How do you bind a surface where aromatic rings and other greasy side chains sit right beside polar and charged groups? A binder has to cover the nonpolar parts without leaving the polar ones short of partners. That is the problem posed by this strand-and-loop site on outer membrane protein assembly factor BamE, from unclassified Betaproteobacteria. Nothing here has been tested at the bench: the structures and all effects on binding are model predictions.

The target sequence, possibly a single domain of the protein: MYTRALILMAALLCALPATAADPAPRGMPFEVYIRLEHGMTEGELVLRAGKPDHQSWDNVREGLKSYYYFPTLANPFITTISLRSGRIVDIERTRKTL

The starting 69-residue minibinder: DEADERDQKFIDKMMFKLMDLLYEKDEKKFDKALEEFEKHVKKIKNPEIRKSGRSLLTYFTQMRKEVFQ

The two are predicted to dock like this:
Amino acid sequence: MYTRALILMAALLCALPATAADPAPRGMPFEVYIRLEHGMTEGELVLRAGKPDHQSWDNVREGLKSYYYFPTLANPFITTISLRSGRIVDIERTRKTL
Amino acid sequence: DEADERDQKFIDKMMFKLMDLLYEKDEKKFDKALEEFEKHVKKIKNPEIRKSGRSLLTYFTQMRKEVFQ
């Protein structure tokens, strides 16, 4: 039941302006992480996962950008999404423990 | 361009270093690394990259309070 509610909340956020991603960073929930796919657009990534905690242009000429989602106490993973020309080309998730 | 790439790589490197030191609870090394990071960020000429660095400084300063205090 909660999984369906989370999907509905994500769909609502997809229908809302991107401003819904401005709240304090929360990292990337596992449920969102497992549904990410290579080729997914940057816009869809932001709608599903929210604004990244940090982003960086790795190579502007090649269109390479990285999104970083930071760990929290409840979700101890740093998730790094590599984008090429606005689409996901790599997804890395590394556990950090306090 | 080339300086911007160097600054961006520095920010990314220090982000992971600070994150590692925070989670290892190495306060002394964390504080030294945070000071080094702040000094470099102040010298960044590209305003978008500098803003990104300042955002990270705010994040790690807040996390320092939560982890070490």

The binder initially makes contact through helices 1 and 3. From helix 1, M15, F16 and M19 cover the target's H54, Y68, F70 and P71, while Q8 and D12 supply hydrogen bonds and D20 and Y23 meet the loop around target K96. From helix 3, S52, L56 and Y59 face target H54 and F70. Each candidate is built from the current lead, beginning with this design, and compared with it.

The first candidate, E5Y, performs about the same in silico. Neither glutamate nor tyrosine keeps up a contact with the target from this early part of helix 1, so the ring apparently has nothing to work on.

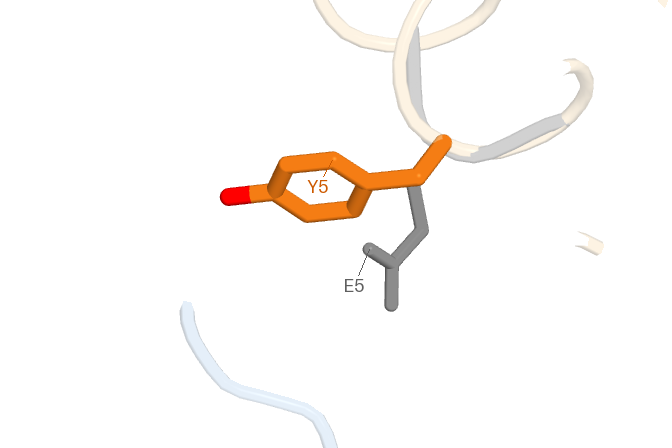
E5Y, with the old binder laid onto the new pose and no target residue near enough to draw; close-ups show old side chains in gray, new ones in orange and target residues in blue. The close-ups each come from a single predicted structure, whose polar contacts are dashed; the text counts only contacts that most of the models share.

Y23L with L56Q is also predicted to leave stability about unchanged. Binder L23 still lies against target K96, T97 and L98, but gives up the tyrosine's contact with P71. Binder Q56 stays against target H54 and F70 and adds hydrogen bonds to H54 and the D53 backbone. Elsewhere, binder K25 gains a bond to the target L98 backbone and Q8 loses target S56, so gains and losses may cancel.

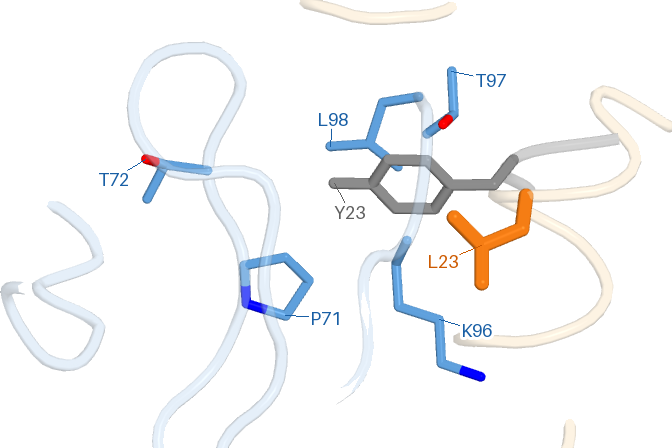
Y23L beside target P71, T72, K96, T97 and L98.

M15L plus Y59F underperforms in silico. In the lead, binder M15 spans target H54, Y68 and F70, and Y59 rests against F70. The mutant cannot be placed reliably. A branched leucine may fit the rings less well than a flexible methionine, but the missing hydroxyl at 59 could also matter.

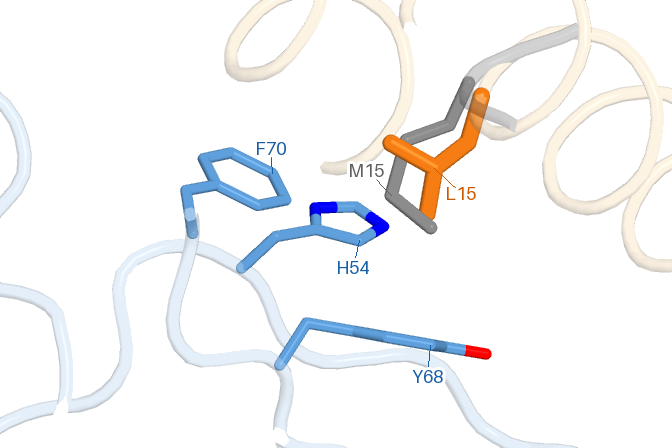
M15L with target H54, Y68 and F70.

With D20Q and V67F, the expected binding strength hardly moves. Neutralizing binder D20 reduces its salt bridge with target K96 to a glancing contact. On helix 3, V67 only grazes target L98, whereas F67 settles against L73, possibly making up the loss.

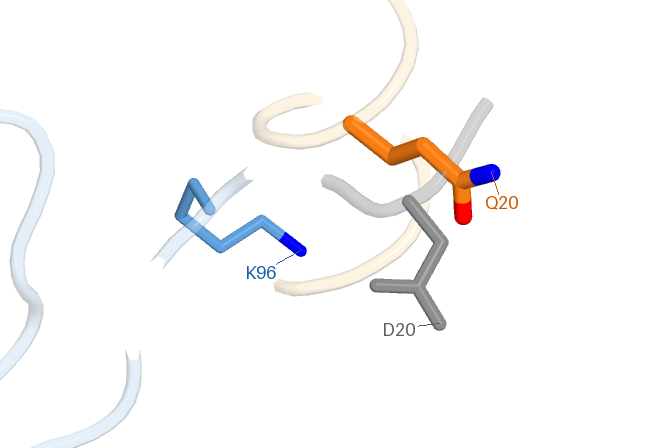
D20Q next to target K96.

K25R comes out level in silico too. The lysine, in the binder loop after helix 1, only brushes target L98. The arginine version has an uncertain placement, so no new interaction can be claimed, and the starting design remains the lead.

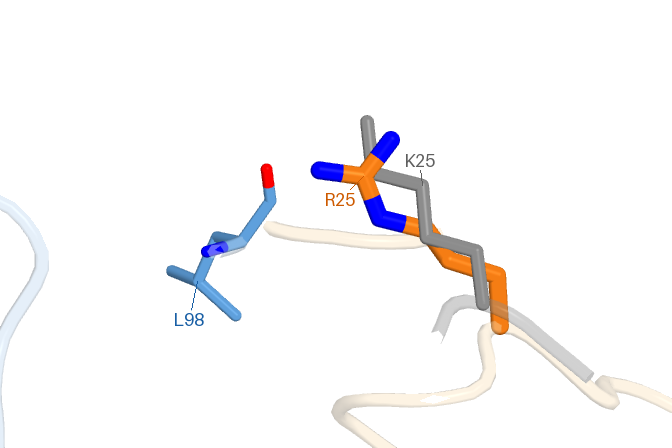
K25R near target L98.

M19F together with S52A is predicted to stabilize the complex, and becomes the current lead. Binder F19 keeps the methionine's contacts with target F70 and P71 and also reaches I78, plausibly covering that nonpolar patch more fully. Binder A52 gives up the serine's hydrogen bond to target H54, the binder repositions, and Q8 loses its bond to target S56. Those bonds look dispensable, though neither mutation can take the credit alone.

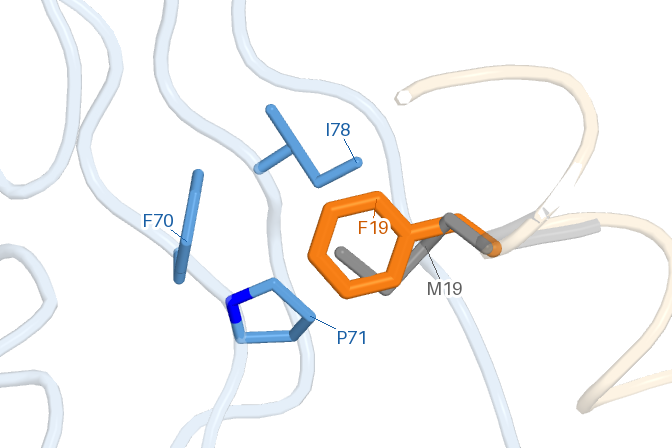
M19F with target F70, P71 and I78, the old binder laid onto the new pose.

Combining I11R and D12E gives what is expected to be a much weaker binder. In the lead, I11 skims target H54 and D12 hydrogen-bonds to target H54 and S56. No dependable binding arrangement emerges for the mutant. The extra methylene at 12 could misplace the carboxylate, or the long, charged arginine could be unwelcome beside the histidine.

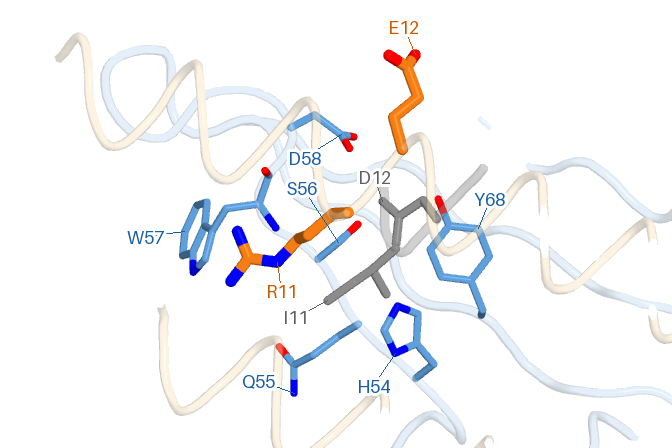
D12E and I11R, laid onto the earlier design's pose, with target H54, Q55, S56, W57, D58 and Y68.

E27Q makes no appreciable difference in silico. The binder sits somewhat differently, but this helix 2 position has no lasting contact with the target, whether charged or neutral.

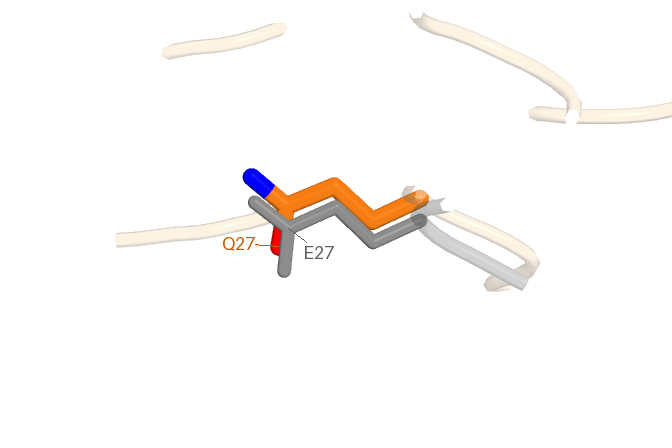
E27Q, with no target residue close enough to draw.

M15R paired with Y59F is predicted to destabilize the complex severely. The lead's M15 lies against target H54, Y68 and F70, and its Y59 against target P25 and F70, while the mutant's position is unresolved. Burying a charge among those rings would probably be costly. Both candidates that replace M15 also carry Y59F, however, so the two positions cannot be separated.

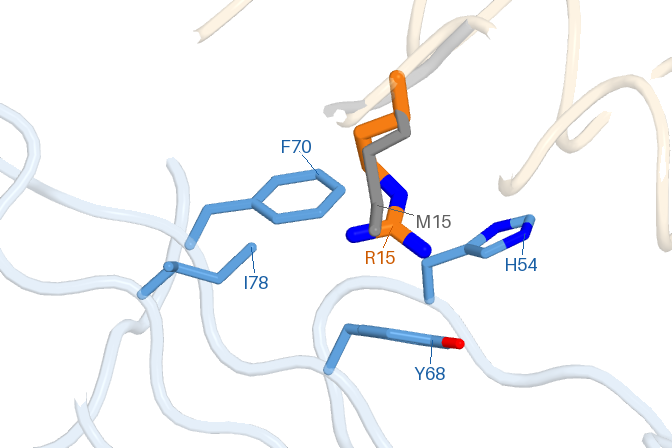
M15R among target H54, Y68, F70 and I78.

The candidate carrying E5D and F19Q is expected to bind more weakly. Binder E5 only brushes target N59 and V60, whereas F19 covers target F70, P71 and I78. There is no trustworthy structure for the mutant, but a polar amide on that greasy patch is the likelier cause, especially as position 5 has already tolerated tyrosine.

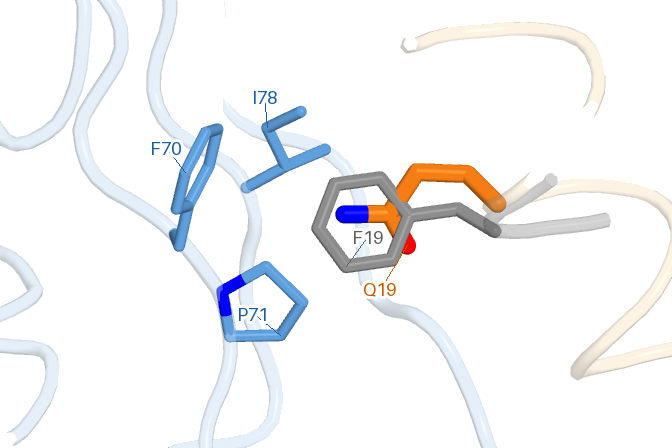
F19Q facing target F70, P71 and I78.

I11L with E36D outperforms the lead in silico and replaces it. Binder L11 makes fuller contact with target H54 than isoleucine does, while position 36, on helix 2, stays out of the interface. The binder also resettles: L22 and M63 meet target L98, and Y59 hydrogen-bonds to the target P71 backbone. Binder F16 loses target I78, and the salt bridge from D20 to target K96 goes. The gain may owe as much to this rearrangement as to either side chain.

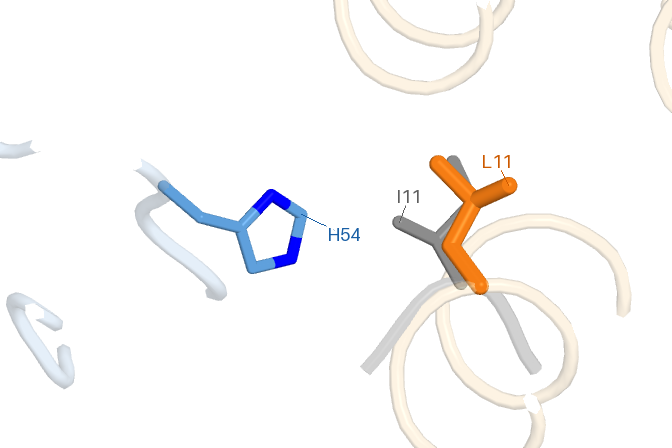
I11L against target H54.

Y23E is predicted to stabilize the complex greatly, and is carried forward. By now the tyrosine, late in helix 1, rests only against target T97. Glutamate lies along target K96, forms a salt bridge with it, and hydrogen-bonds to both the side chain and backbone of T97. As a single mutation, it earns the credit. The likely reason is that its carboxylate suits both the charge and the hydrogen-bond donors of this loop, giving K96 an acidic partner again.

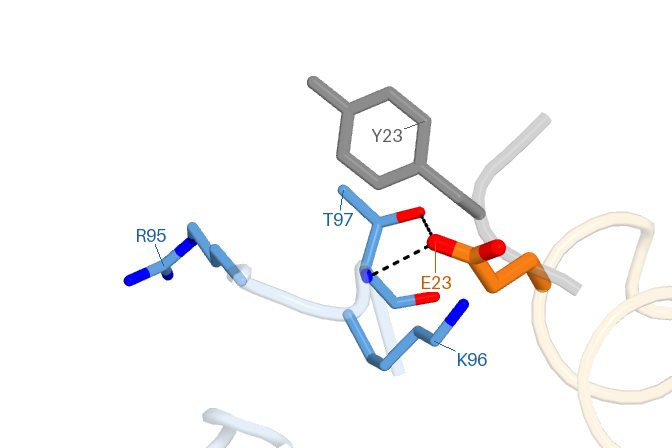
Y23E with target R95, K96 and T97.

D12N plus L56Q is expected to make a weaker binder. Binder N12 keeps the hydrogen bond to target H54 but loses the one to S56. Binder Q56 bonds to target H54 but lacks the leucine's nonpolar contact with H54 and F70, and a new contact between binder Y59 and target P71 evidently does not compensate. Since L56Q appeared earlier in a neutral pair, suspicion leans toward the lost charge at 12, although the background has changed.

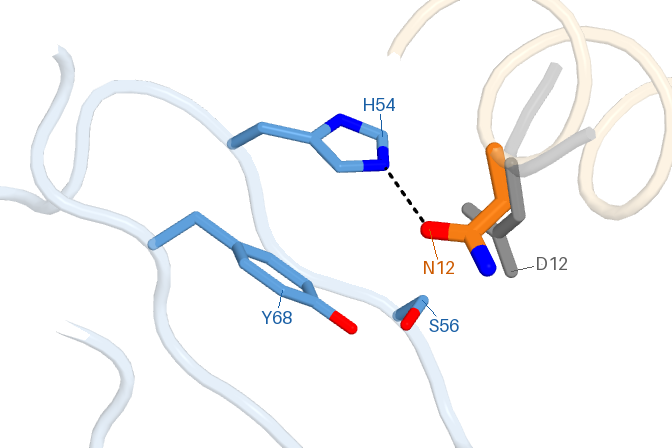
D12N with target H54, S56 and Y68.

L11N and L56D together outperform the lead in silico, and both are kept. Position 11 only skims target H54 in this comparison, as leucine or asparagine. Binder D56 hydrogen-bonds to target H54 while staying against F70, and D12 loses its bond to target S56. A short carboxylate may suit the histidine well, particularly if that ring carries some positive charge, but the contribution of N11 is not isolated.

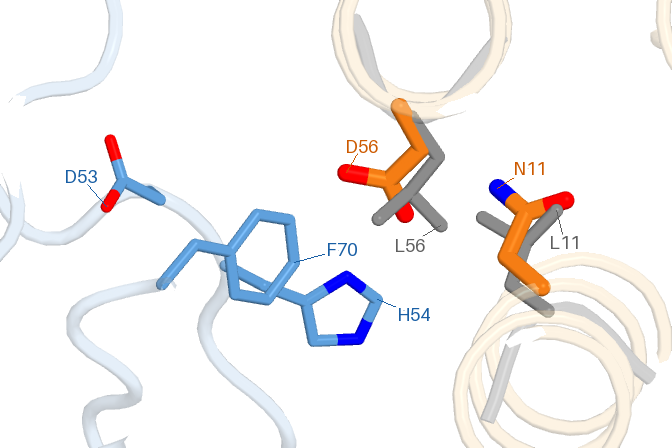
L56D and L11N around target D53, H54 and F70.

F16E with E23M is predicted to destabilize the complex. Binder F16 lies against target Y68, a contact that E16 does not maintain. Binder M23 still touches target K96 but cannot form the salt bridge or the bond to the T97 backbone, and binder K25 loses its own bond to that backbone. Binder D12 picks up contact with target S56, apparently too little to offset losses at both the aromatic patch and the loop.

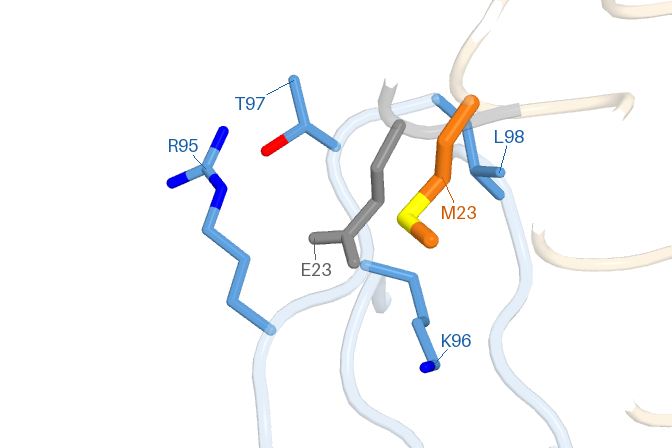
E23M with target R95, K96, T97 and L98.

For F19L, the expectation is a binder of similar strength, so phenylalanine stays. Leucine retains target F70 and P71 but no longer reaches I78 or K96. Binder S55 and Y59 gain contacts with target R26, while Y59 loses target P25, and L22 and M63 lose target L98. Position 19 seems to need nonpolar character more than a ring, which also tempers the credit due to M19F.

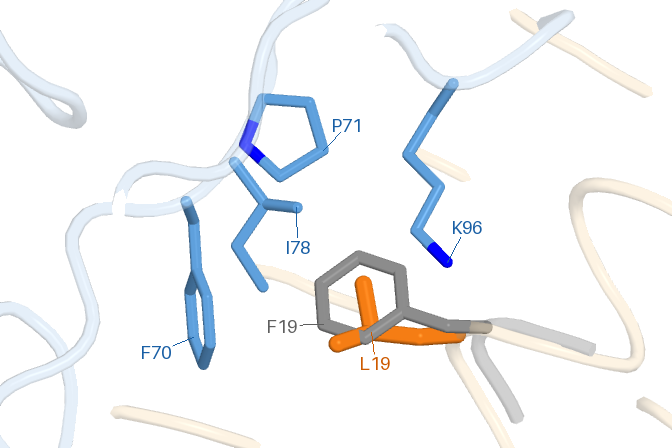
F19L with target F70, P71, I78 and K96.

D56S alongside E66F underperforms badly in silico. Binder S56 scarcely reaches target H54 or F70, losing the aspartate's hydrogen bond, while position 66 contacts target L73 as either residue. Binder Q8 gains bonds to target S56 and the W57 backbone, and K25 loses its bond to the target L98 backbone. The contacts point toward position 56, though E66F may share the blame.

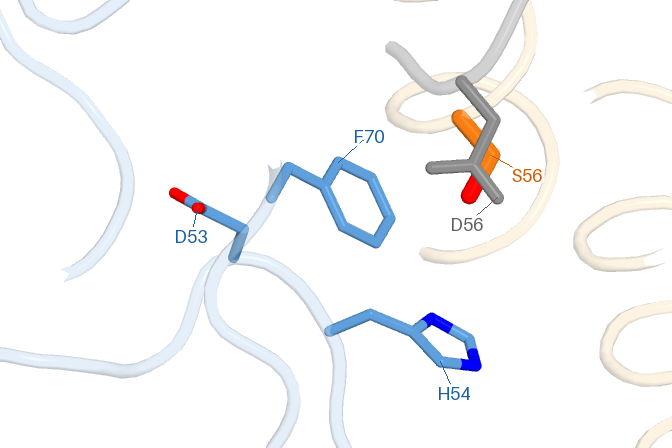
D56S near target D53, H54 and F70.

N11L combined with E23A is expected to weaken binding. Position 11 remains at the fringe of target H54. Binder A23 touches target T97 but has neither the salt bridge to K96 nor the backbone hydrogen bond. Binder K25 also loses target T97 and L22 loses target L98, despite new contacts from binder Q8, M63 and V67. Losing the carboxylate is the simplest explanation, consistent with the E23M candidate.

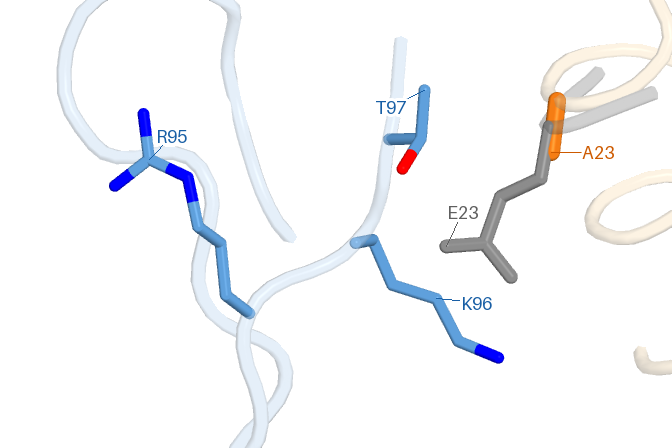
E23A with target R95, K96 and T97.

The best design overall is therefore the lead established by L11N and L56D. Relative to the start it carries I11N, M19F, Y23E, E36D, S52A and L56D, and it is expected to be a much stronger binder, with a confidently modelled interface.

Its sequence: DEADERDQKFNDKMMFKLFDLLEEKDEKKFDKALEDFEKHVKKIKNPEIRKAGRSDLTYFTQMRKEVFQ

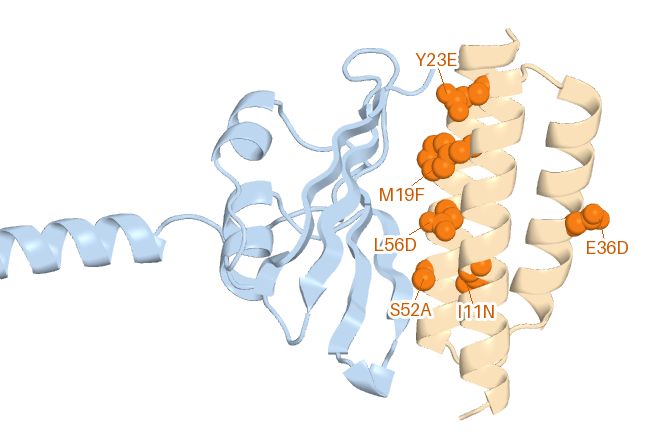
The final complex, with the target in pale blue, the binder in pale orange and side chains that differ from the start as orange spheres.

For this target, the predictions favor a nonpolar center with acidic side chains on either side. The clearest preference is glutamate at binder position 23, paired with target K96 and the T97 backbone. On the other side, the favored designs offer target H54 hydrogen bonds from aspartates at binder positions 12 and 56, though that evidence comes from paired mutations. Between them, binder M15, F16 and a hydrophobic residue at 19, phenylalanine or leucine, cover target Y68, F70 and P71. Binder Y59 adds ring contact and a bond to the target P71 backbone, while L22, K25 and M63 hold the target's T97 and L98 end.

The predictions argue against charged or polar residues at binder positions 15, 16 and 19, removing the carboxylate at 23, lengthening or neutralizing D12, and shrinking 56 to serine, with the caveat that each was tried alongside another mutation. Binder positions 5 and 27 appear to offer little, and position 11 accepts isoleucine, leucine or asparagine, with arginine suspect.